# Side-chain changes in a nanobody against an acyltransferase domain

The target is a Rhabditida protein containing a 2-oxoacid dehydrogenase acyltransferase catalytic domain: MLKEDKMIPISSYARTMVTSMTESLKIPRFGFCDEVNFDRIMTMRVELKKFEVTHSVRMSFMPIIIKAVSLALKKFPKLNAVMDKNVENVICKASHNISIAMDTPEGLVVPNIKHCEQLTLWEIAAELNRLQEAGSKMQIDPEDLKDGTFTLSNVGMIGGTYLVPVIMPPQLAIGAIGQISKLPRFDRQGNVCAASVVKFSWAADHRVIDGATVARFSNQVKRYLENPSNMIADLR

The starting binder is a nanobody: QVQLQESGGGLVQAGGSLRLSCVASGRYFEKSLMVWFRQAPGKERKFVAAILQRATRYAESVKGRFTISRDNAKNTVHLQMNSLKPEDTAVYYCHSVILKFLIQYWGKGTQVTVSS

Modelled complex:
Amino acid sequence: MLKEDKMIPISSYARTMVTSMTESLKIPRFGFCDEVNFDRIMTMRVELKKFEVTHSVRMSFMPIIIKAVSLALKKFPKLNAVMDKNVENVICKASHNISIAMDTPEGLVVPNIKHCEQLTLWEIAAELNRLQEAGSKMQIDPEDLKDGTFTLSNVGMIGGTYLVPVIMPPQLAIGAIGQISKLPRFDRQGNVCAASVVKFSWAADHRVIDGATVARFSNQVKRYLENPSNMIADLR
Amino acid sequence: QVQLQESGGGLVQAGGSLRLSCVASGRYFEKSLMVWFRQAPGKERKFVAAILQRATRYAESVKGRFTISRDNAKNTVHLQMNSLKPEDTAVYYCHSVILKFLIQYWGKGTQVTVSS
């Protein structure tokens, strides 16, 4: 409940968003979609949740996905890049400032978690929780909105399996993360088993990023998430 | 899942008017950026007009002639096209961006033909 009246300039936000999205929709995009088996991530999250009280942090799937993406971005630095104003240079960023699309009472905001390449899963979860709470209170610090380098959107329960995400300029790439579904799949012995499947949909600015780069990046994220010991092996 | 269906295209003489409609199925219409694009034969698809809430933007080639509007009760966006010219001949596509998730959808398009 509000204790005092607030004036919020809705027309300024909508005008800014119309302009930026209109320009983004003109960008030629390469899209790549694949499914990822989350069975091992499901187990891993159950184990991590046992320590939520110790860390005073909620552990969703998103921090794990964010870290896997960050590890893969080390191998594909052009995907962690921004375009300069004159569309003359691609600036590969050393910091992995991963933007998370969030709905707020005032509309979409896209704050980012700074330096994901340097953060543990618990530190990423803590930052995500902080940003989510700040967003719900309309108190996101302007510094949390600056300097994003790659965007993730958790598309949840909107339906469908694969999606066409919209790139957030000046960033060059975005991923959309679908709902976890139980689907029948064949195991090595030819038997049908239930698998926890998540559909990932990637888009990249095809003017500067070729399709093979996006496909290899997607395969690397898939390897991390299907076999999380590979993430441990690549931690510093 | 969102589906977009355009209507209102057709043949019209130069100087005439048409009103295009796009009906969106599914939810999130009120939080969506709605966009019209057009594609002339042999040309790339080009931006025409966009609306989010009451905020609008137009391509320079259509300012003053075209008006985009929305009816949230009917999940419909309209493009009123006045003073039509032969160069407005194209397939007109409705496009939706669900901003909550940064995802997009396209309609199948409706043909507009302006004869001289």

Numbering runs sequentially along each chain, following no antibody scheme. All structures and outcomes here are computed predictions, not measurements.

The site has two parts. The binder's CDR2 and nearby residues cover a target helix spanning Ala14 to Lys26. CDR3 lies across a largely hydrophobic surface alongside, pairing its backbone with target Val164 and Val166. Each candidate is made from the best design so far, the incumbent, and compared with it.

1. The first candidate combines L52I and L102H. Binder Leu52 touches target Ala14, Met17 and Val18, while Leu102 sits among target Ala101, Leu108, Met168 and Ile174. When you put these changes into the binder, predicted affinity falls sharply. No reliable binding arrangement emerges. Polar histidine probably suits the greasy pocket poorly, though L52I may contribute.

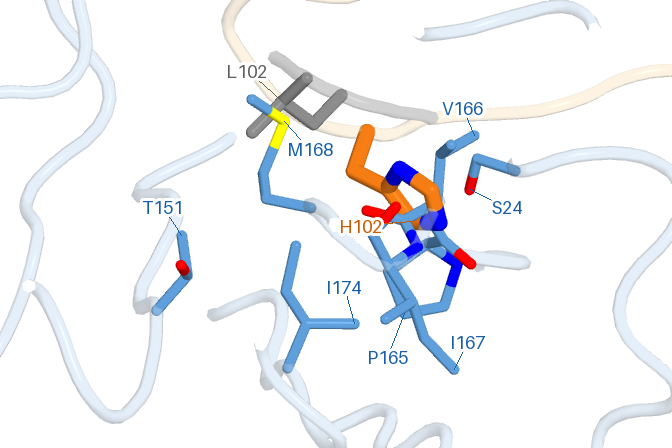
L102H is overlaid on the incumbent's pose near target Met168 and Ile174, with the old side chain gray, the new one orange and target residues blue. Dashes in these pictures mark polar contacts in a single prediction; some don't hold up in repeat predictions, and the text doesn't count them.

2. Next come Y28N and F101Y. Binder Tyr28 has no steady contact, while Phe101 rests on target Val155 and Ile158. In the presence of this pair, modelled binding appears greatly diminished. The binder cannot be placed with confidence, so contacts do not reveal which change is responsible.

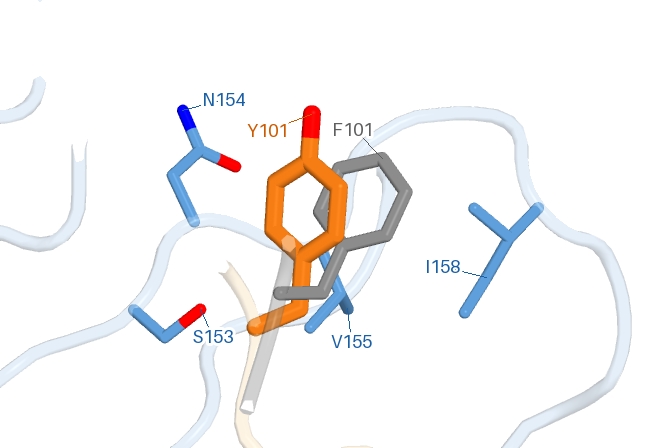
F101Y is overlaid on the incumbent's pose near target Val155 and Ile158.

3. K31R alters a lysine that forms a salt bridge with target Asp103, and L99P a leucine touching target Met17, Met21 and Leu108. When they are introduced, the predicted complex is weaker. Arg31 only grazes target Asp103 and Pro105, and Pro99 misses Met21. Losing either the charge pairing or the hydrophobic contact could explain the decline.

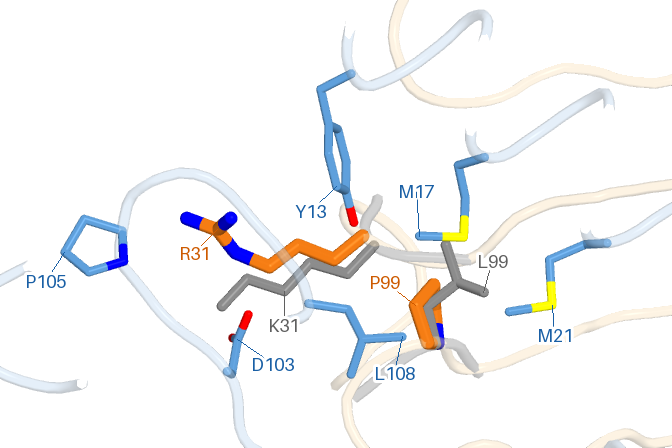
L99P and K31R appear with target Met17, Met21, Asp103 and Leu108.

4. L52M and F101W replace the leucine on target Ala14, Met17 and Val18 and the ring on target Val155 and Ile158. Predicted affinity: much worsened. The model finds no convincing complex. Tryptophan may be too bulky here, but its effect cannot be separated from methionine's.

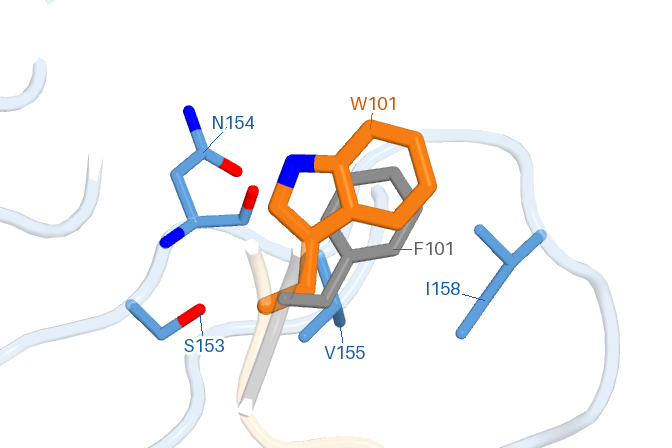
F101W is overlaid on the incumbent's pose near target Val155 and Ile158.

5. A55K replaces an alanine against target Ala14 and Arg15, and Y105W a tyrosine that brushes target Ile158 and Leu163. Edited this way, the binder is expected to bind far less strongly. Its placement becomes uncertain. A long, positive lysine beside target Arg15 is one plausible cause.

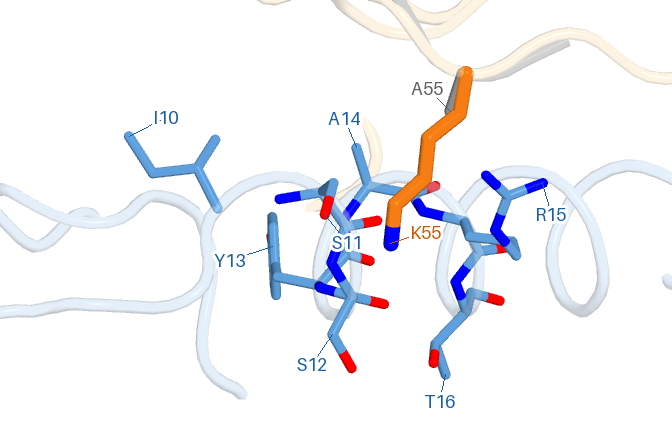
A55K is overlaid on the incumbent's pose near target Ala14 and Arg15.

6. K100A and F101Y alter neighbours in CDR3. Lys100 lies against target Asp103, and Phe101 against target Val155 and Ile158. When you put both into the binder, predicted affinity rises sharply, and this candidate replaces the starting design as incumbent. Ala100 still touches Asp103, while Tyr101 keeps the backbone hydrogen bond to target Ser153 and also reaches target Asn154. The lysine made no salt bridge, so trimming it may remove a flexible charge that contributed little, although the tyrosine could share the credit.

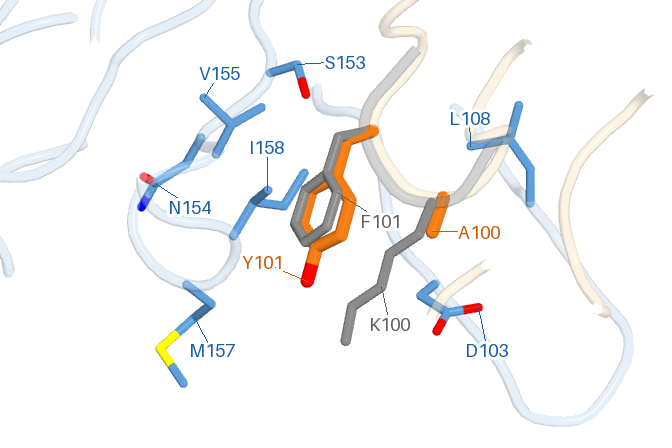
F101Y and K100A appear with target Asp103, Asn154, Val155 and Ile158.

7. This candidate carries Y28V and L102Y. In the incumbent, Tyr28 touches target Ile158, and Leu102 contacts target Met21 as well as its earlier pocket. In the presence of these changes, modelled binding appears much diminished. No dependable pose results. Tyrosine may overfill the pocket, and valine may be too short to reach Ile158.

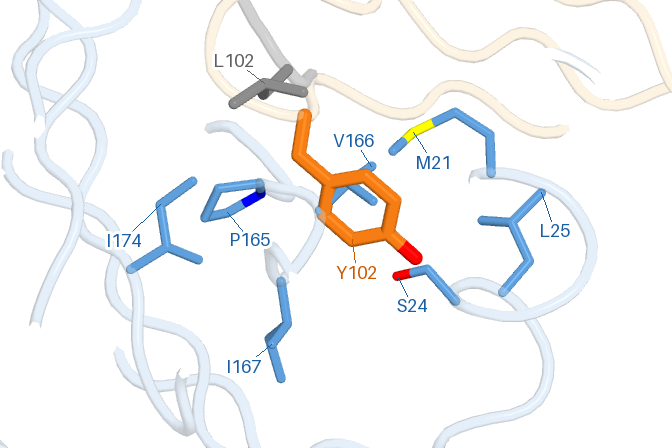
L102Y is overlaid on the incumbent's pose near target Met21, Val166 and Ile174.

8. Y101F removes the hydroxyl from the ring touching target Asn154, Val155 and Ile158, and Q104S shortens a glutamine lying on target Val164 and Val166. When they are introduced, the predicted complex is tighter, and both changes are carried forward. Phe101 gives up the Asn154 contact. Ser104 loses glutamine's packing but keeps the backbone pairing with Val164 and adds a side-chain hydrogen bond to that residue's backbone, which may steady the paired strands.

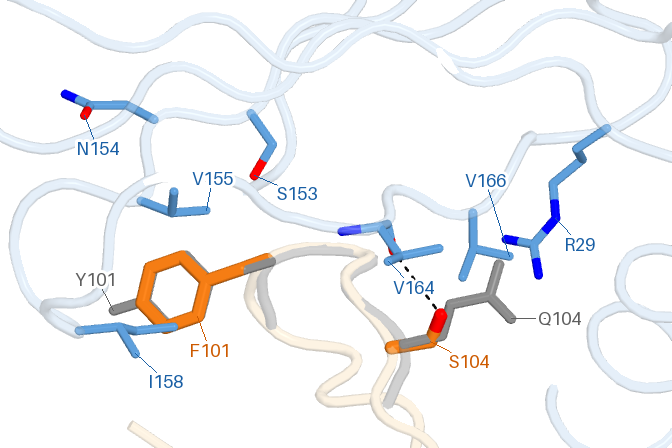
Y101F and Q104S appear with target Val155, Ile158, Val164 and Val166.

9. L99M and S104W replace the leucine on target Met17, Met21 and Leu108 and the serine bonded to target Val164. Computed affinity: much worsened. The binder has no well-defined placement. Tryptophan removes serine's hydroxyl and may crowd the strand pairing, though methionine could also fit poorly.

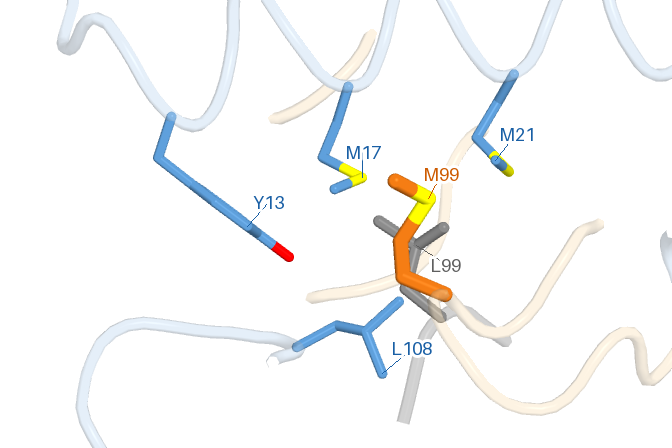
L99M is overlaid on the incumbent's pose near target Met17, Met21 and Leu108.

10. L33F enlarges a leucine on target Val18 and Met21, while F101I replaces the ring on target Val155 and Ile158. So edited, the binder is expected to bind far less strongly. Ile101 keeps the same partners and Phe33 adds target Thr22 and Leu25, but binder Arg57 loses its hydrogen bonds to target Thr19 and Thr22. The added bulk may disturb the fit along the helix.

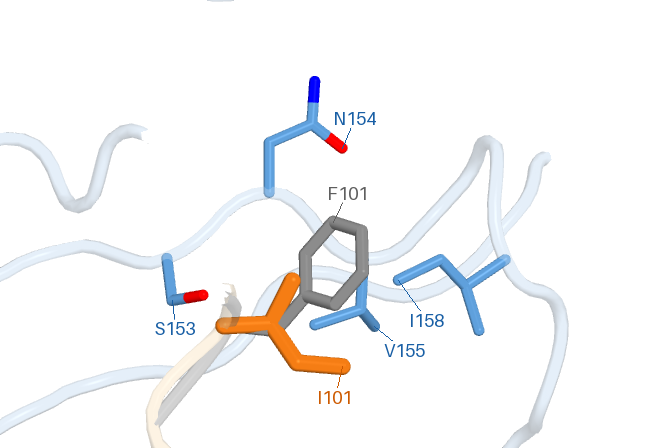
F101I appears with target Ser153, Val155 and Ile158.

11. Q53S shortens a glutamine touching target Ala14, and L99R replaces the leucine on target Met17, Met21 and Leu108. When you put these into the binder, predicted affinity falls steeply. Ser53 makes no lasting contact, and Arg99 retains only Met17. A charge probably suits this hydrophobic patch badly.

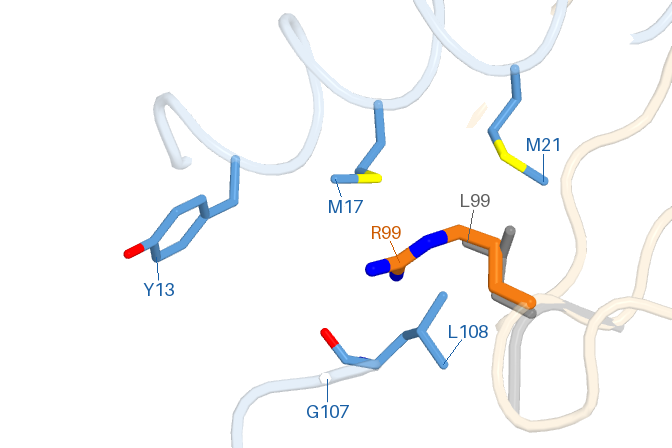
L99R appears with target Met17, Met21 and Leu108.

12. I51L and Q53W alter CDR2, where Ile51 skims target Val18 and Gln53 touches target Ala14. In their presence, modelled binding appears diminished. Leu51 remains peripheral, Trp53 trades Ala14 for target Ile10, and binder Ser104 gains a hydrogen bond to target Arg29. These contacts do not clearly explain the loss.

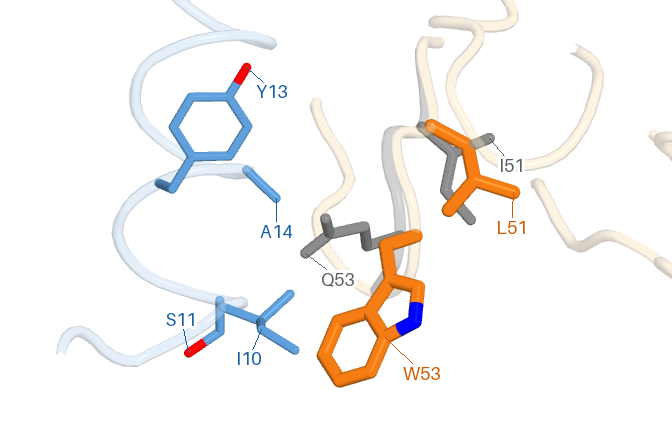
Q53W and I51L appear with target Ile10 and Ala14.

13. A55P replaces the alanine on target Ala14, and F101Y extends the ring on target Val155 and Ile158. When they are introduced, the predicted complex is far weaker. Pro55 adds target Arg15 and Val18, and Tyr101 adds target Asn154, but binder Arg57 loses its hydrogen bonds to target Thr19 and Thr22. Since an earlier incumbent accommodated Tyr101, suspicion falls on proline reshaping CDR2.

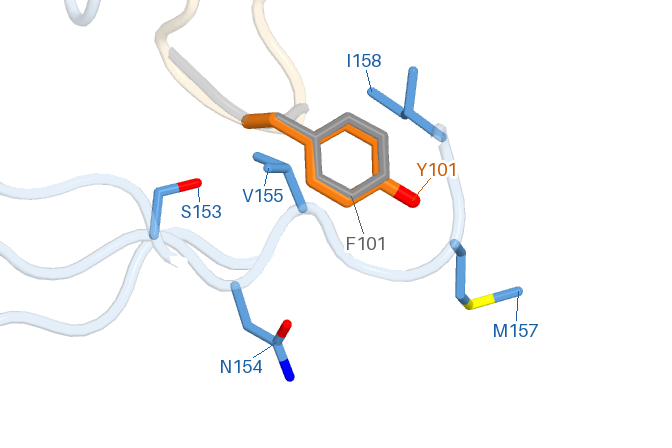
F101Y appears with target Asn154, Val155 and Ile158.

14. L52I and I103F replace a leucine now on target Ala14 and Met17 and an isoleucine on target Val155 and Leu163. Predicted affinity: much worsened. Ile52 gains target Val18 as binder Arg57 loses it. Phe103 leaves Leu163 and spreads over target Val155, Ile158, Val164, Pro165, Ala176 and Ser201. This wider contact may reflect crowding more than a good fit.

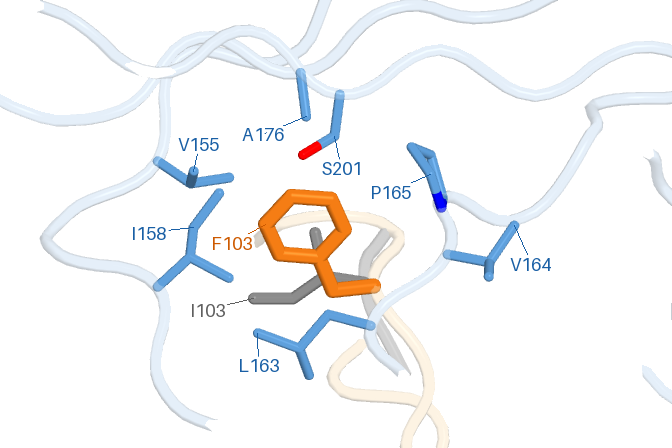
I103F appears with target Val155, Leu163, Pro165 and Ala176.

The best design is candidate 8, which differs from the start only by K100A and Q104S and is predicted to bind far better: QVQLQESGGGLVQAGGSLRLSCVASGRYFEKSLMVWFRQAPGKERKFVAAILQRATRYAESVKGRFTISRDNAKNTVHLQMNSLKPEDTAVYYCHSVILAFLISYWGKGTQVTVSS

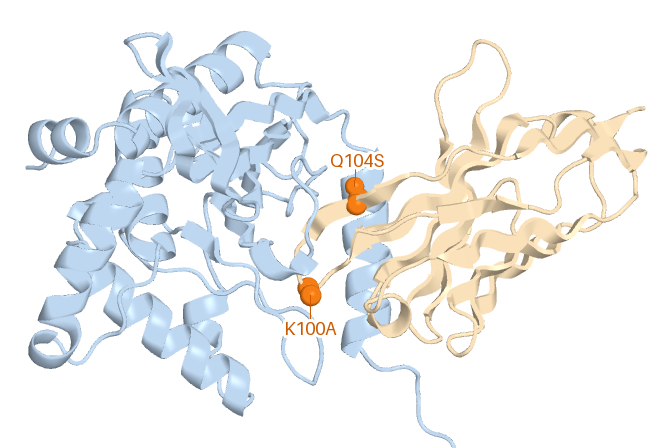
The final complex shows the target in pale blue and the binder in pale orange, with Ala100 and Ser104 as orange spheres.

The predictions favor a CDR3 that hydrogen-bonds through its backbone to target Ser153, Val164 and Val166 while fitting hydrophobic Leu99, Phe101, Leu102 and Ile103 to the surrounding surface. Tyrosine at binder position 101 can be accommodated but is not needed. Small residues are favored at binder positions 100 and 104, with alanine beside target Asp103 and serine bonding to target Val164, although neither change is tested alone.

Along the target helix, the favored binder keeps Leu33, Leu52 and a small Ala55, with framework Phe37 and Phe47 alongside. Its Arg57 bonds to target Thr19, Thr22 and Glu23, and elsewhere its Lys31 pairs with target Asp103. As far as paired changes can show, the predictions discourage charge or proline at binder positions 55 and 99, polar rings at 102, and extra bulk at 33, 103 and 104, even where it adds contacts.